# Substitutions in a minibinder against a DUF3243 protein

The target was a DUF3243 domain-containing protein from Clostridia.

Target sequence: MDIRTFDQWIDTLSTALDTAEKIGLSHAQIENSAKVFGDYLAANVVPDAPENKVLKALWEHGSEQERQSLASMMVKMVRSYKKNKVL

Starting minibinder sequence: SRRERIIKAVIGVALLLVAGGDDHLEEILRKAGLSPDSPEFKRIVSAHAKNGMAAAIETAVQILDEIYAREN

Structure prediction before any mutation:
Amino acid sequence: MDIRTFDQWIDTLSTALDTAEKIGLSHAQIENSAKVFGDYLAANVVPDAPENKVLKALWEHGSEQERQSLASMMVKMVRSYKKNKVL
Amino acid sequence: SRRERIIKAVIGVALLLVAGGDDHLEEILRKAGLSPDSPEFKRIVSAHAKNGMAAAIETAVQILDEIYAREN
């Protein structure tokens, strides 16, 4: 995947997170959704990029709590994206 | 709720783009809670069929903006 696709991915998720907070979704509801999709994608999609291979491997070897923590970390990364670009 | 389902759909489609699994779009939308009969489901699937995954994501975000604007 190229850099433009990653930027689009970050922008899309950032928009979704902002909107979810505006309509009152909890962080737990957001993270649970990411976990549901992560479980499906890890089981059904063959990764085509090194970073996706690493994420799939981490997900597959994780406990439920570890998968939940990984989803939480990904949310934090997305929220920090703008801050890192400005500094 | 309908807004919750669309937010989940945007998250799922964005994750699908990174993972490279175009042929899983409908299942991702179902896991988000969208009925295949819903206008949101049909719009996203149609956009993908016509213009690919980037269009599907753009369409999902447009639907979210429409729902938010309507509710305000």
């Amino acid at each position: 995947m190229d850099i433009r696709t990653f930027d689009q991915w970050i922008d899309t998720l950032s928009t979704a997170l902002d909107t979810a907070e505006k309509i009152g979704l909890s962080h737990a509801q957001i993270e649970n959704s990411a976990k549901v999709f992560g479980d499906y994608l890890a089981a059904n999609v063959v990764p085509d990029a090194p970073e996706n291979k690493v994420l799939k491997a981490l997900w597959e070897h994780g406990s439920e709590q570890e998968r939940q923590s990984l989803a939480s970390m990904m949310v934090k990364m997305v929220r920090s994206y703008k801050k890192n670009k400005v500094l | 709720s309908r807004r919750e389902r669309i937010i989940k759909a945007v998250i799922g489609v964005a994750l699908l783009l990174v993972a490279g699994g175009d042929d899983h779009l409908e299942e991702i939308l179902r896991k988000a809670g969208l009925s295949p009969d819903s206008p949101e489901f049909k719009r996203i699937v149609s956009a993908h069929a016509k213009n690919g995954m980037a269009a599907a994501i753009e369409t999902a975000v447009q639907i979210l903006d429409e729902i938010y604007a309507r509710e305000n």

All structures and changes in binding described here were computational predictions, not laboratory measurements.

## Glu27Gln and Ala32Leu

The first candidate combined Glu27Gln and Ala32Leu in binder helix 2, and predicted affinity fell. Glu27 had rested against target Tyr40, while Ala32 had only grazed target Phe37. The candidate could not be placed reliably on the target, so its contacts were unknown and neither substitution could be blamed alone. The starting sequence remained the working design.

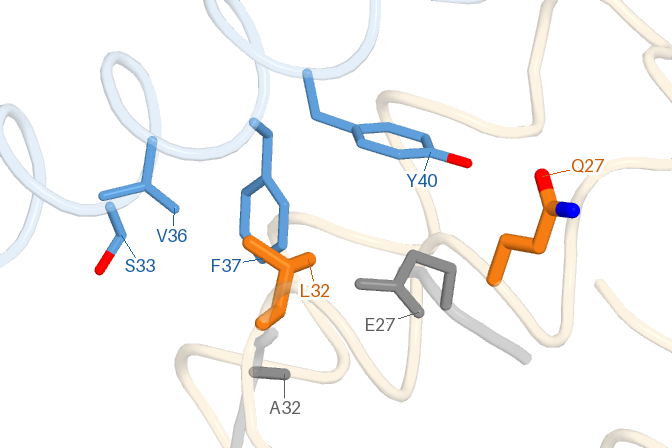
Glu27Gln and Ala32Leu are overlaid on the earlier pose near target Phe37 and Tyr40, with old side chains in gray, new ones in orange and target residues in blue. Each close-up shows one of several predicted models, with close polar atoms joined by dashes; the description keeps to bonds found in a majority of the models.

## His24Ser

His24Ser, in the loop after binder helix 1, was computed to be unfavorable and was dropped. The histidine had lain against target Tyr40, Asn44 and Val45, hydrogen bonding to Tyr40 and to the backbone of Asn44. No dependable complex emerged with serine, which was probably too short to replace the ring's combination of packing and hydrogen bonding.

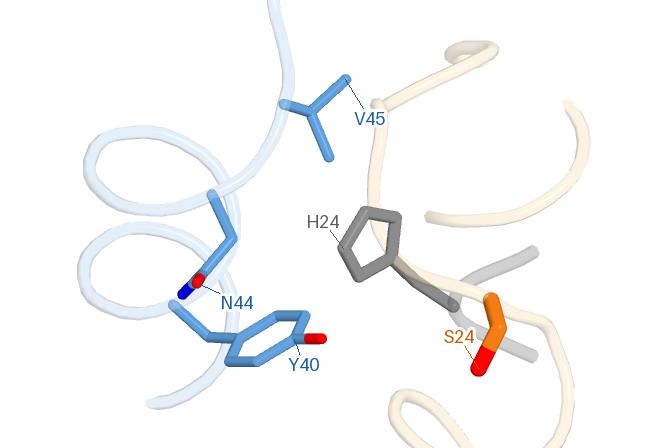
His24Ser is overlaid on the earlier pose beside target Tyr40, Asn44 and Val45.

## Lys31Ile

With Lys31Ile in binder helix 2, predicted affinity rose. Both side chains met target Phe37 and Tyr40, so the difference seemed to lie in the character of the contact. A compact hydrocarbon probably suited these aromatic rings better than a flexible chain ending in a charge. Ile31 entered the working design.

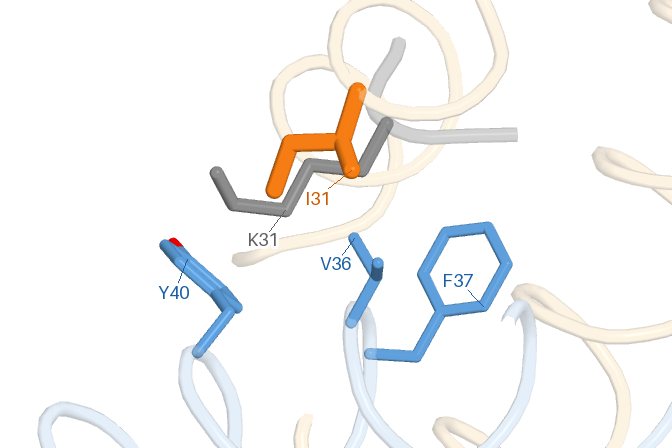
Lys31Ile is shown with target Val36, Phe37 and Tyr40.

## Ile57Phe

Predicted affinity increased with Ile57Phe in binder helix 4. Isoleucine had only brushed target Thr12, whereas phenylalanine lay across Thr12, Thr15 and Ala16. Elsewhere, binder Leu64 gained contact with target Thr19, and binder Ala19 lost contact with target Leu41. The longer reach along the target helix plausibly explained the gain, and Phe57 was carried forward.

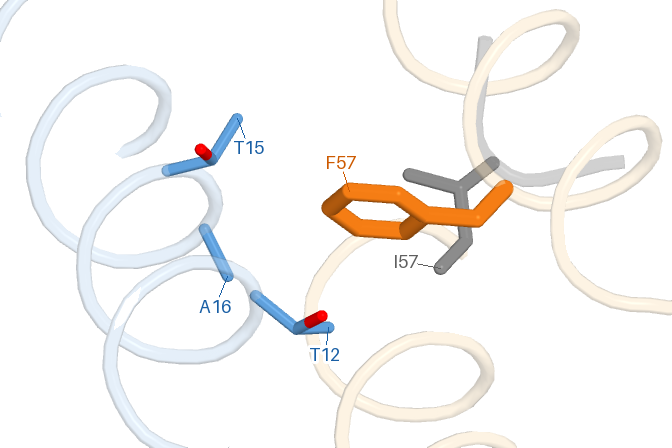
Ile57Phe appears beside target Thr12, Thr15 and Ala16.

## Ala19Tyr

Ala19Tyr, in binder helix 1, was computed to be favorable and was kept. Alanine had scarcely reached target Val45, Asp48 and Asn52. Tyrosine settled against target Leu41, Val45, Pro47, Asn52 and Lys56, and hydrogen bonded to the backbone of Val45. It appeared to fill unused space with its ring while offering a polar partner to the target loop. Binder Ile28 also picked up target Leu41, although binder Leu15 lost target Ala34.

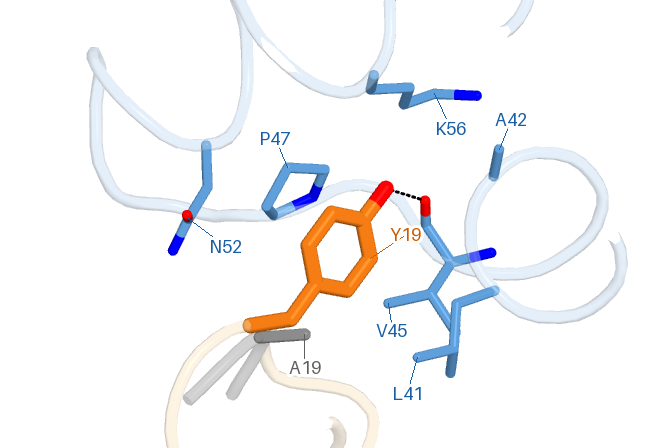
Ala19Tyr is shown among target Leu41, Val45, Pro47, Asn52 and Lys56.

## Glu27Phe

Glu27Phe in binder helix 2 left predicted affinity about the same and was not adopted. Phenylalanine leaned on target Tyr40 as glutamate had, and binder Leu15 regained target Ala34. In contrast to position 31, replacing a charge with a hydrophobic group here brought no evident benefit, despite the shared tyrosine partner.

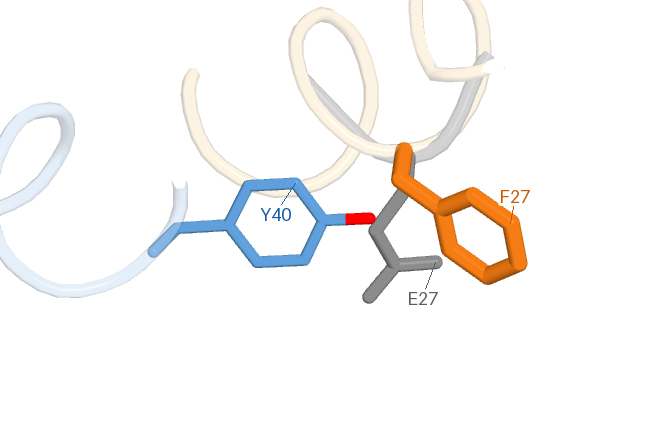
Glu27Phe is drawn next to target Tyr40.

## Ile11Lys and Ala14Ile

When Ile11Lys and Ala14Ile were made together in binder helix 1, predicted affinity fell sharply. Ile11 had been seated against target Ser33 and Phe37, and Ala14 had lightly touched target Thr12 and Ala16. The candidate gave no trustworthy binding arrangement. Burying a lysine charge could have been costly, as could crowding a branched side chain into an alanine's space, but the effects were not separated. Neither substitution was kept.

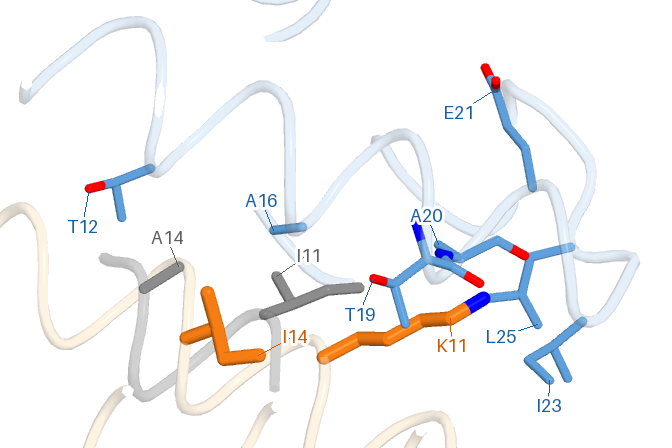
Ile11Lys and Ala14Ile are overlaid on the earlier pose near target Thr12, Ala16, Thr19, Ala20 and Ile23.

## Phe57Met

Predicted affinity held steady with Phe57Met in binder helix 4. In this comparison phenylalanine contacted target Thr12 and Thr15, and methionine reached both as well as Ala16. The position therefore seemed to need hydrophobic reach more than an aromatic ring. The working design retained Phe57.

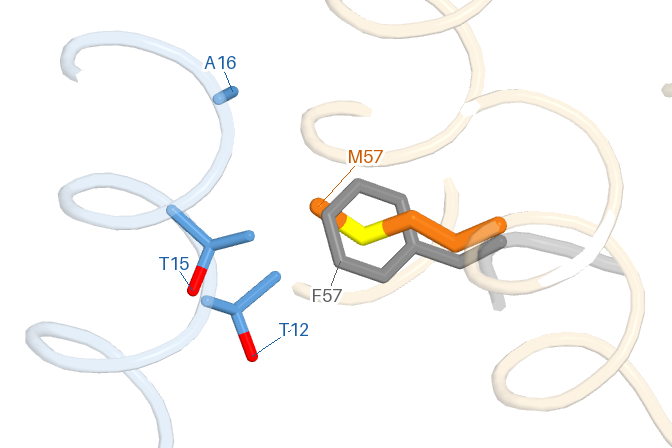
Phe57Met is shown with target Thr12, Thr15 and Ala16.

## Ile7Gly and Leu64Ala

This candidate paired Ile7Gly in binder helix 1 with Leu64Ala in helix 4, and predicted affinity rose. Ile7 had pressed against target Thr19, Ala20 and Leu25, and Leu64 against target Thr19 and Ile23. Their small replacements made only glancing contacts, but other binder residues engaged: Ile6 with target Ile23, Val10 with target Thr19, and Ile11 with target Ala20. Binder Tyr68 lost its contact with target Ile23.

Removing hydrophobic surface usually has a cost, and glycine tends to destabilize helices. Here the reduced bulk may have let helix 1 settle more snugly against the target, though neither substitution could be credited alone. Both joined the working design.

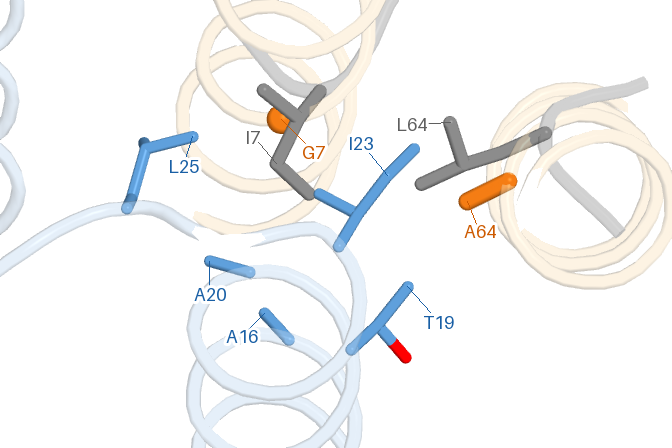
Ile7Gly and Leu64Ala appear with target Thr19, Ala20, Ile23 and Leu25.

## Ile28Tyr

Predicted affinity decreased with Ile28Tyr in binder helix 2, so isoleucine stayed. Tyrosine preserved the contacts with target Phe37 and Tyr40, added Leu41, and hydrogen bonded to the backbone of Phe37. These contacts did not explain the decline. The ring may have been awkward to accommodate, or its hydroxyl costly to remove from water.

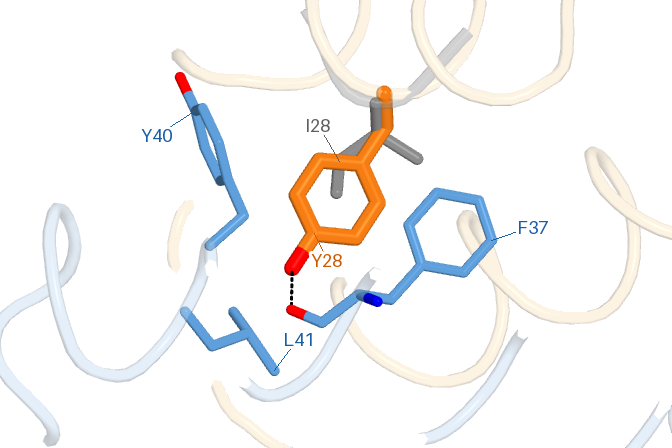
Ile28Tyr is drawn beside target Phe37, Tyr40 and Leu41.

## Val18Glu

Val18Glu, in binder helix 1, was computed to be roughly neutral and was set aside. Valine had nestled against target Trp9, Thr12 and Leu13. Glutamate kept Trp9 and Thr12, lost Leu13 and formed a hydrogen bond to Thr12. The hydrogen bond from the binder backbone to target Asn52 survived, which may have helped the position tolerate such different chemistry.

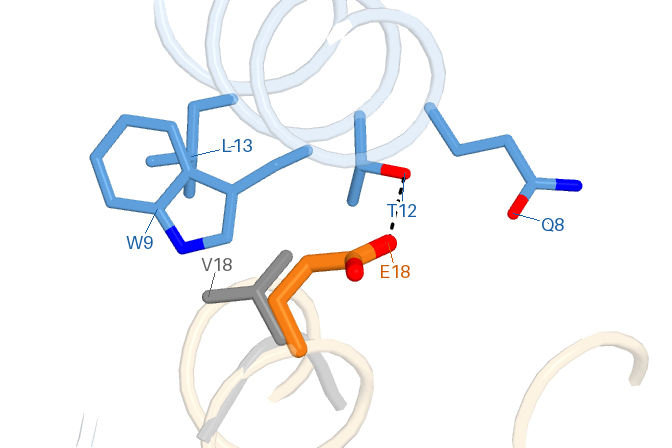
Val18Glu is shown with target Gln8, Trp9, Thr12 and Leu13.

## Ile31Leu and Tyr68Arg

Combining Ile31Leu in binder helix 2 with Tyr68Arg in helix 4 made little difference to predicted affinity. Leucine covered target Phe37 and Tyr40 as isoleucine had. Arginine kept the tyrosine's contact with target Lys22 and added Ile23, but it brought a positive charge close to that lysine, whose salt bridge with binder Asp65 disappeared. The effects may have been small or may have offset each other. The working design was unchanged.

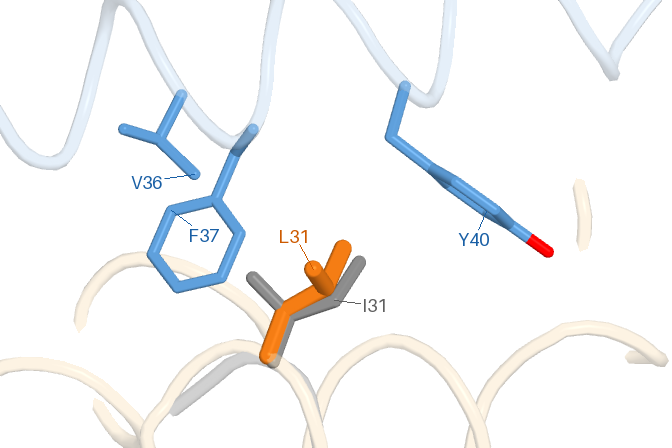
Ile31Leu appears next to target Val36, Phe37 and Tyr40.

## Val18His

With Val18His in binder helix 1, predicted affinity was essentially unchanged. Histidine retained target Trp9 and Thr12, exchanged Leu13 for Gln8, and hydrogen bonded to Thr12. As with glutamate, the backbone bond to target Asn52 persisted and the added polar contact brought no net advantage. Val18 remained.

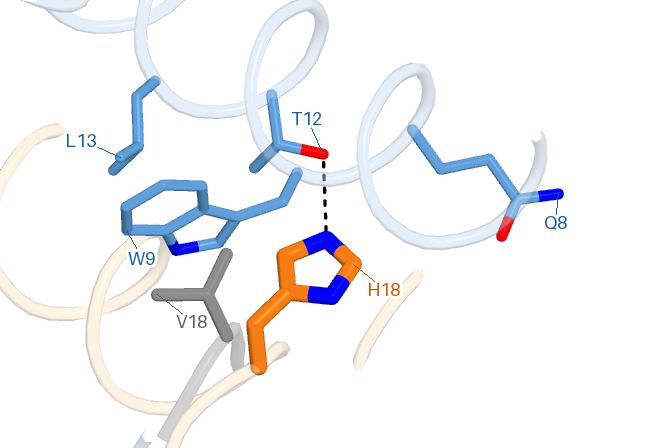
Val18His is drawn among target Gln8, Trp9, Thr12 and Leu13.

## Arg3Met and Lys8Val

Arg3Met and Lys8Val, both in binder helix 1, were together computed to be about neutral. Methionine took over the arginine's contact with target Ile23. Valine sat against target Phe37, where lysine had only skimmed Leu25, Ser33 and Phe37. Binder Glu4 gained contact with target Leu25, while binder His24 lost its hydrogen bond to the backbone of target Asn44. Gains and losses may have balanced, and the pair was not carried forward.

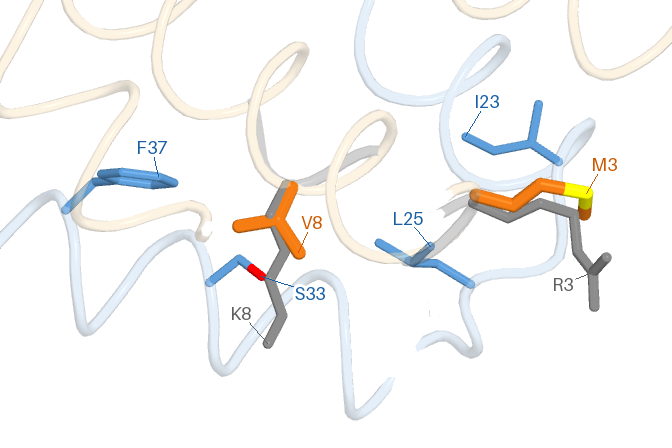
Arg3Met and Lys8Val are shown with target Ile23, Leu25, Ser33 and Phe37.

## Gly12Asn

Gly12Asn in binder helix 1 made predicted affinity fall. Glycine had been at the fringe of target Phe37, and asparagine met the ring directly. Binder Leu16 also gained contact with that ring, but binder Ile11 and Ile31 both lost it. The polar side chain probably disturbed better hydrophobic packing, and Gly12 was retained.

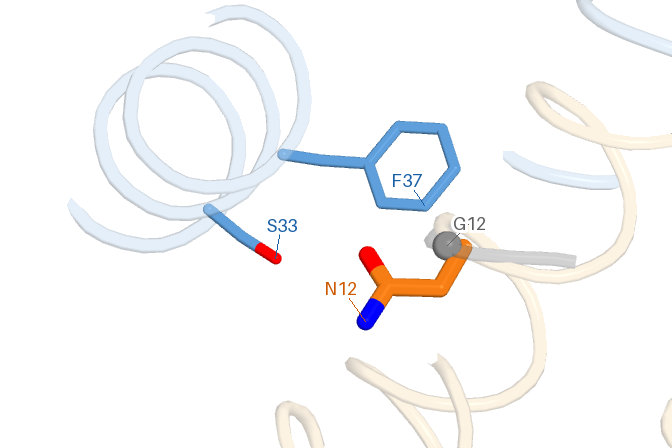
Gly12Asn appears beside target Ser33 and Phe37.

## Asp65Gln

Predicted affinity stayed level with Asp65Gln in binder helix 4. Aspartate had formed a salt bridge with target Lys22, whereas glutamine made no consistent contact with the target. The bridge apparently contributed little, as is common when water competes for surface charges. The working design kept Asp65.

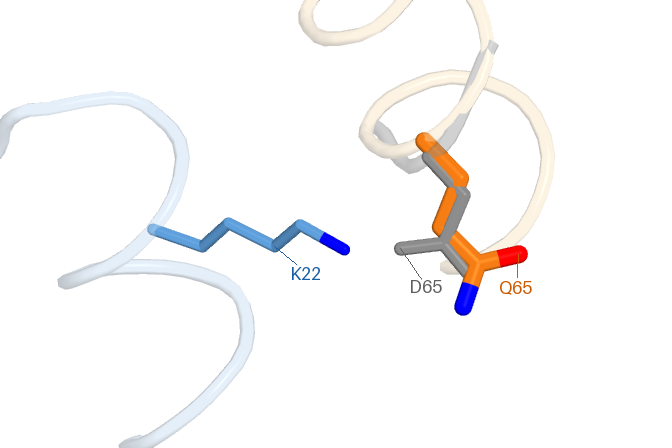
Asp65Gln is drawn with target Lys22.

## Val18Tyr

Val18Tyr in binder helix 1 produced no clear change in predicted affinity and was not adopted. Tyrosine gave up valine's contacts with target Thr12 and Leu13. It retained the packing against target Trp9 and the backbone hydrogen bond to target Asn52, the features shared by every residue tried here.

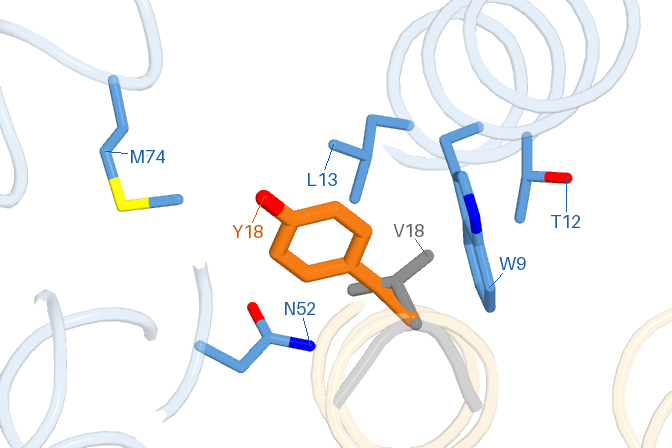
Val18Tyr is shown near target Trp9, Thr12, Leu13 and Asn52.

## The design with Ile7Gly, Ala19Tyr, Lys31Ile, Ile57Phe and Leu64Ala

The best design overall carried these five substitutions. Its predicted affinity was far higher than that of the starting design, and its interface was modelled with confidence.

Final sequence: SRRERIGKAVIGVALLLVYGGDDHLEEILRIAGLSPDSPEFKRIVSAHAKNGMAAAFETAVQIADEIYAREN

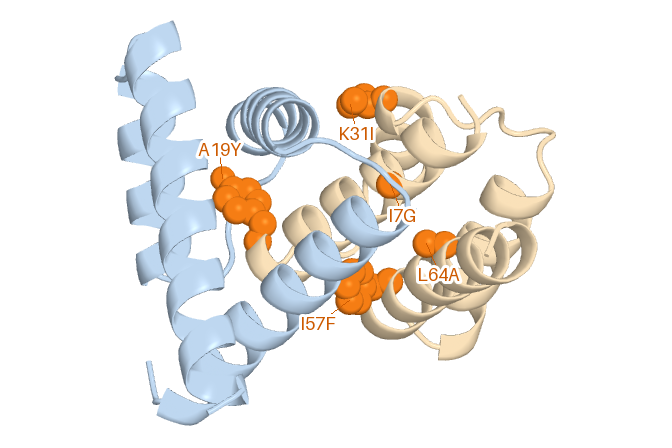
The whole final complex is shown with the target in pale blue, the binder in pale orange and the side chains that differ from the start as orange spheres.

## What the predictions favored

The predictions favored a largely hydrophobic binding face, with binder Ile11, Leu15, Ile28 and Ile31 gathered around target Phe37, and the last two also against Tyr40. Position 31 did better with an aliphatic side chain than with lysine. Position 57 called for a long hydrophobic residue, phenylalanine or methionine, along target Thr12, Thr15 and Ala16. Near target Val45, the preferred residues were rings capable of hydrogen bonding, namely binder Tyr19 and His24. Small residues at binder positions 7 and 64 were favored as a pair opposite target Thr19 and Ile23.

Other binder positions were more forgiving. Position 18 accepted varied side chains, all of which preserved contact with target Trp9 and the backbone bond to Asn52. The single substitutions at 27 and 65 mattered little, and those at 3, 8 and 68 were tolerated in the combinations tried.

The predictions argued against shortening binder His24 to serine, or placing asparagine at 12 or tyrosine at 28 beside target Phe37. They also disfavored Glu27Gln with Ala32Leu and, most strongly, Ile11Lys with Ala14Ile. Against this target, added contacts did not by themselves raise predicted affinity, which seemed to depend more on matching each side chain's size and polarity to the surface it faced.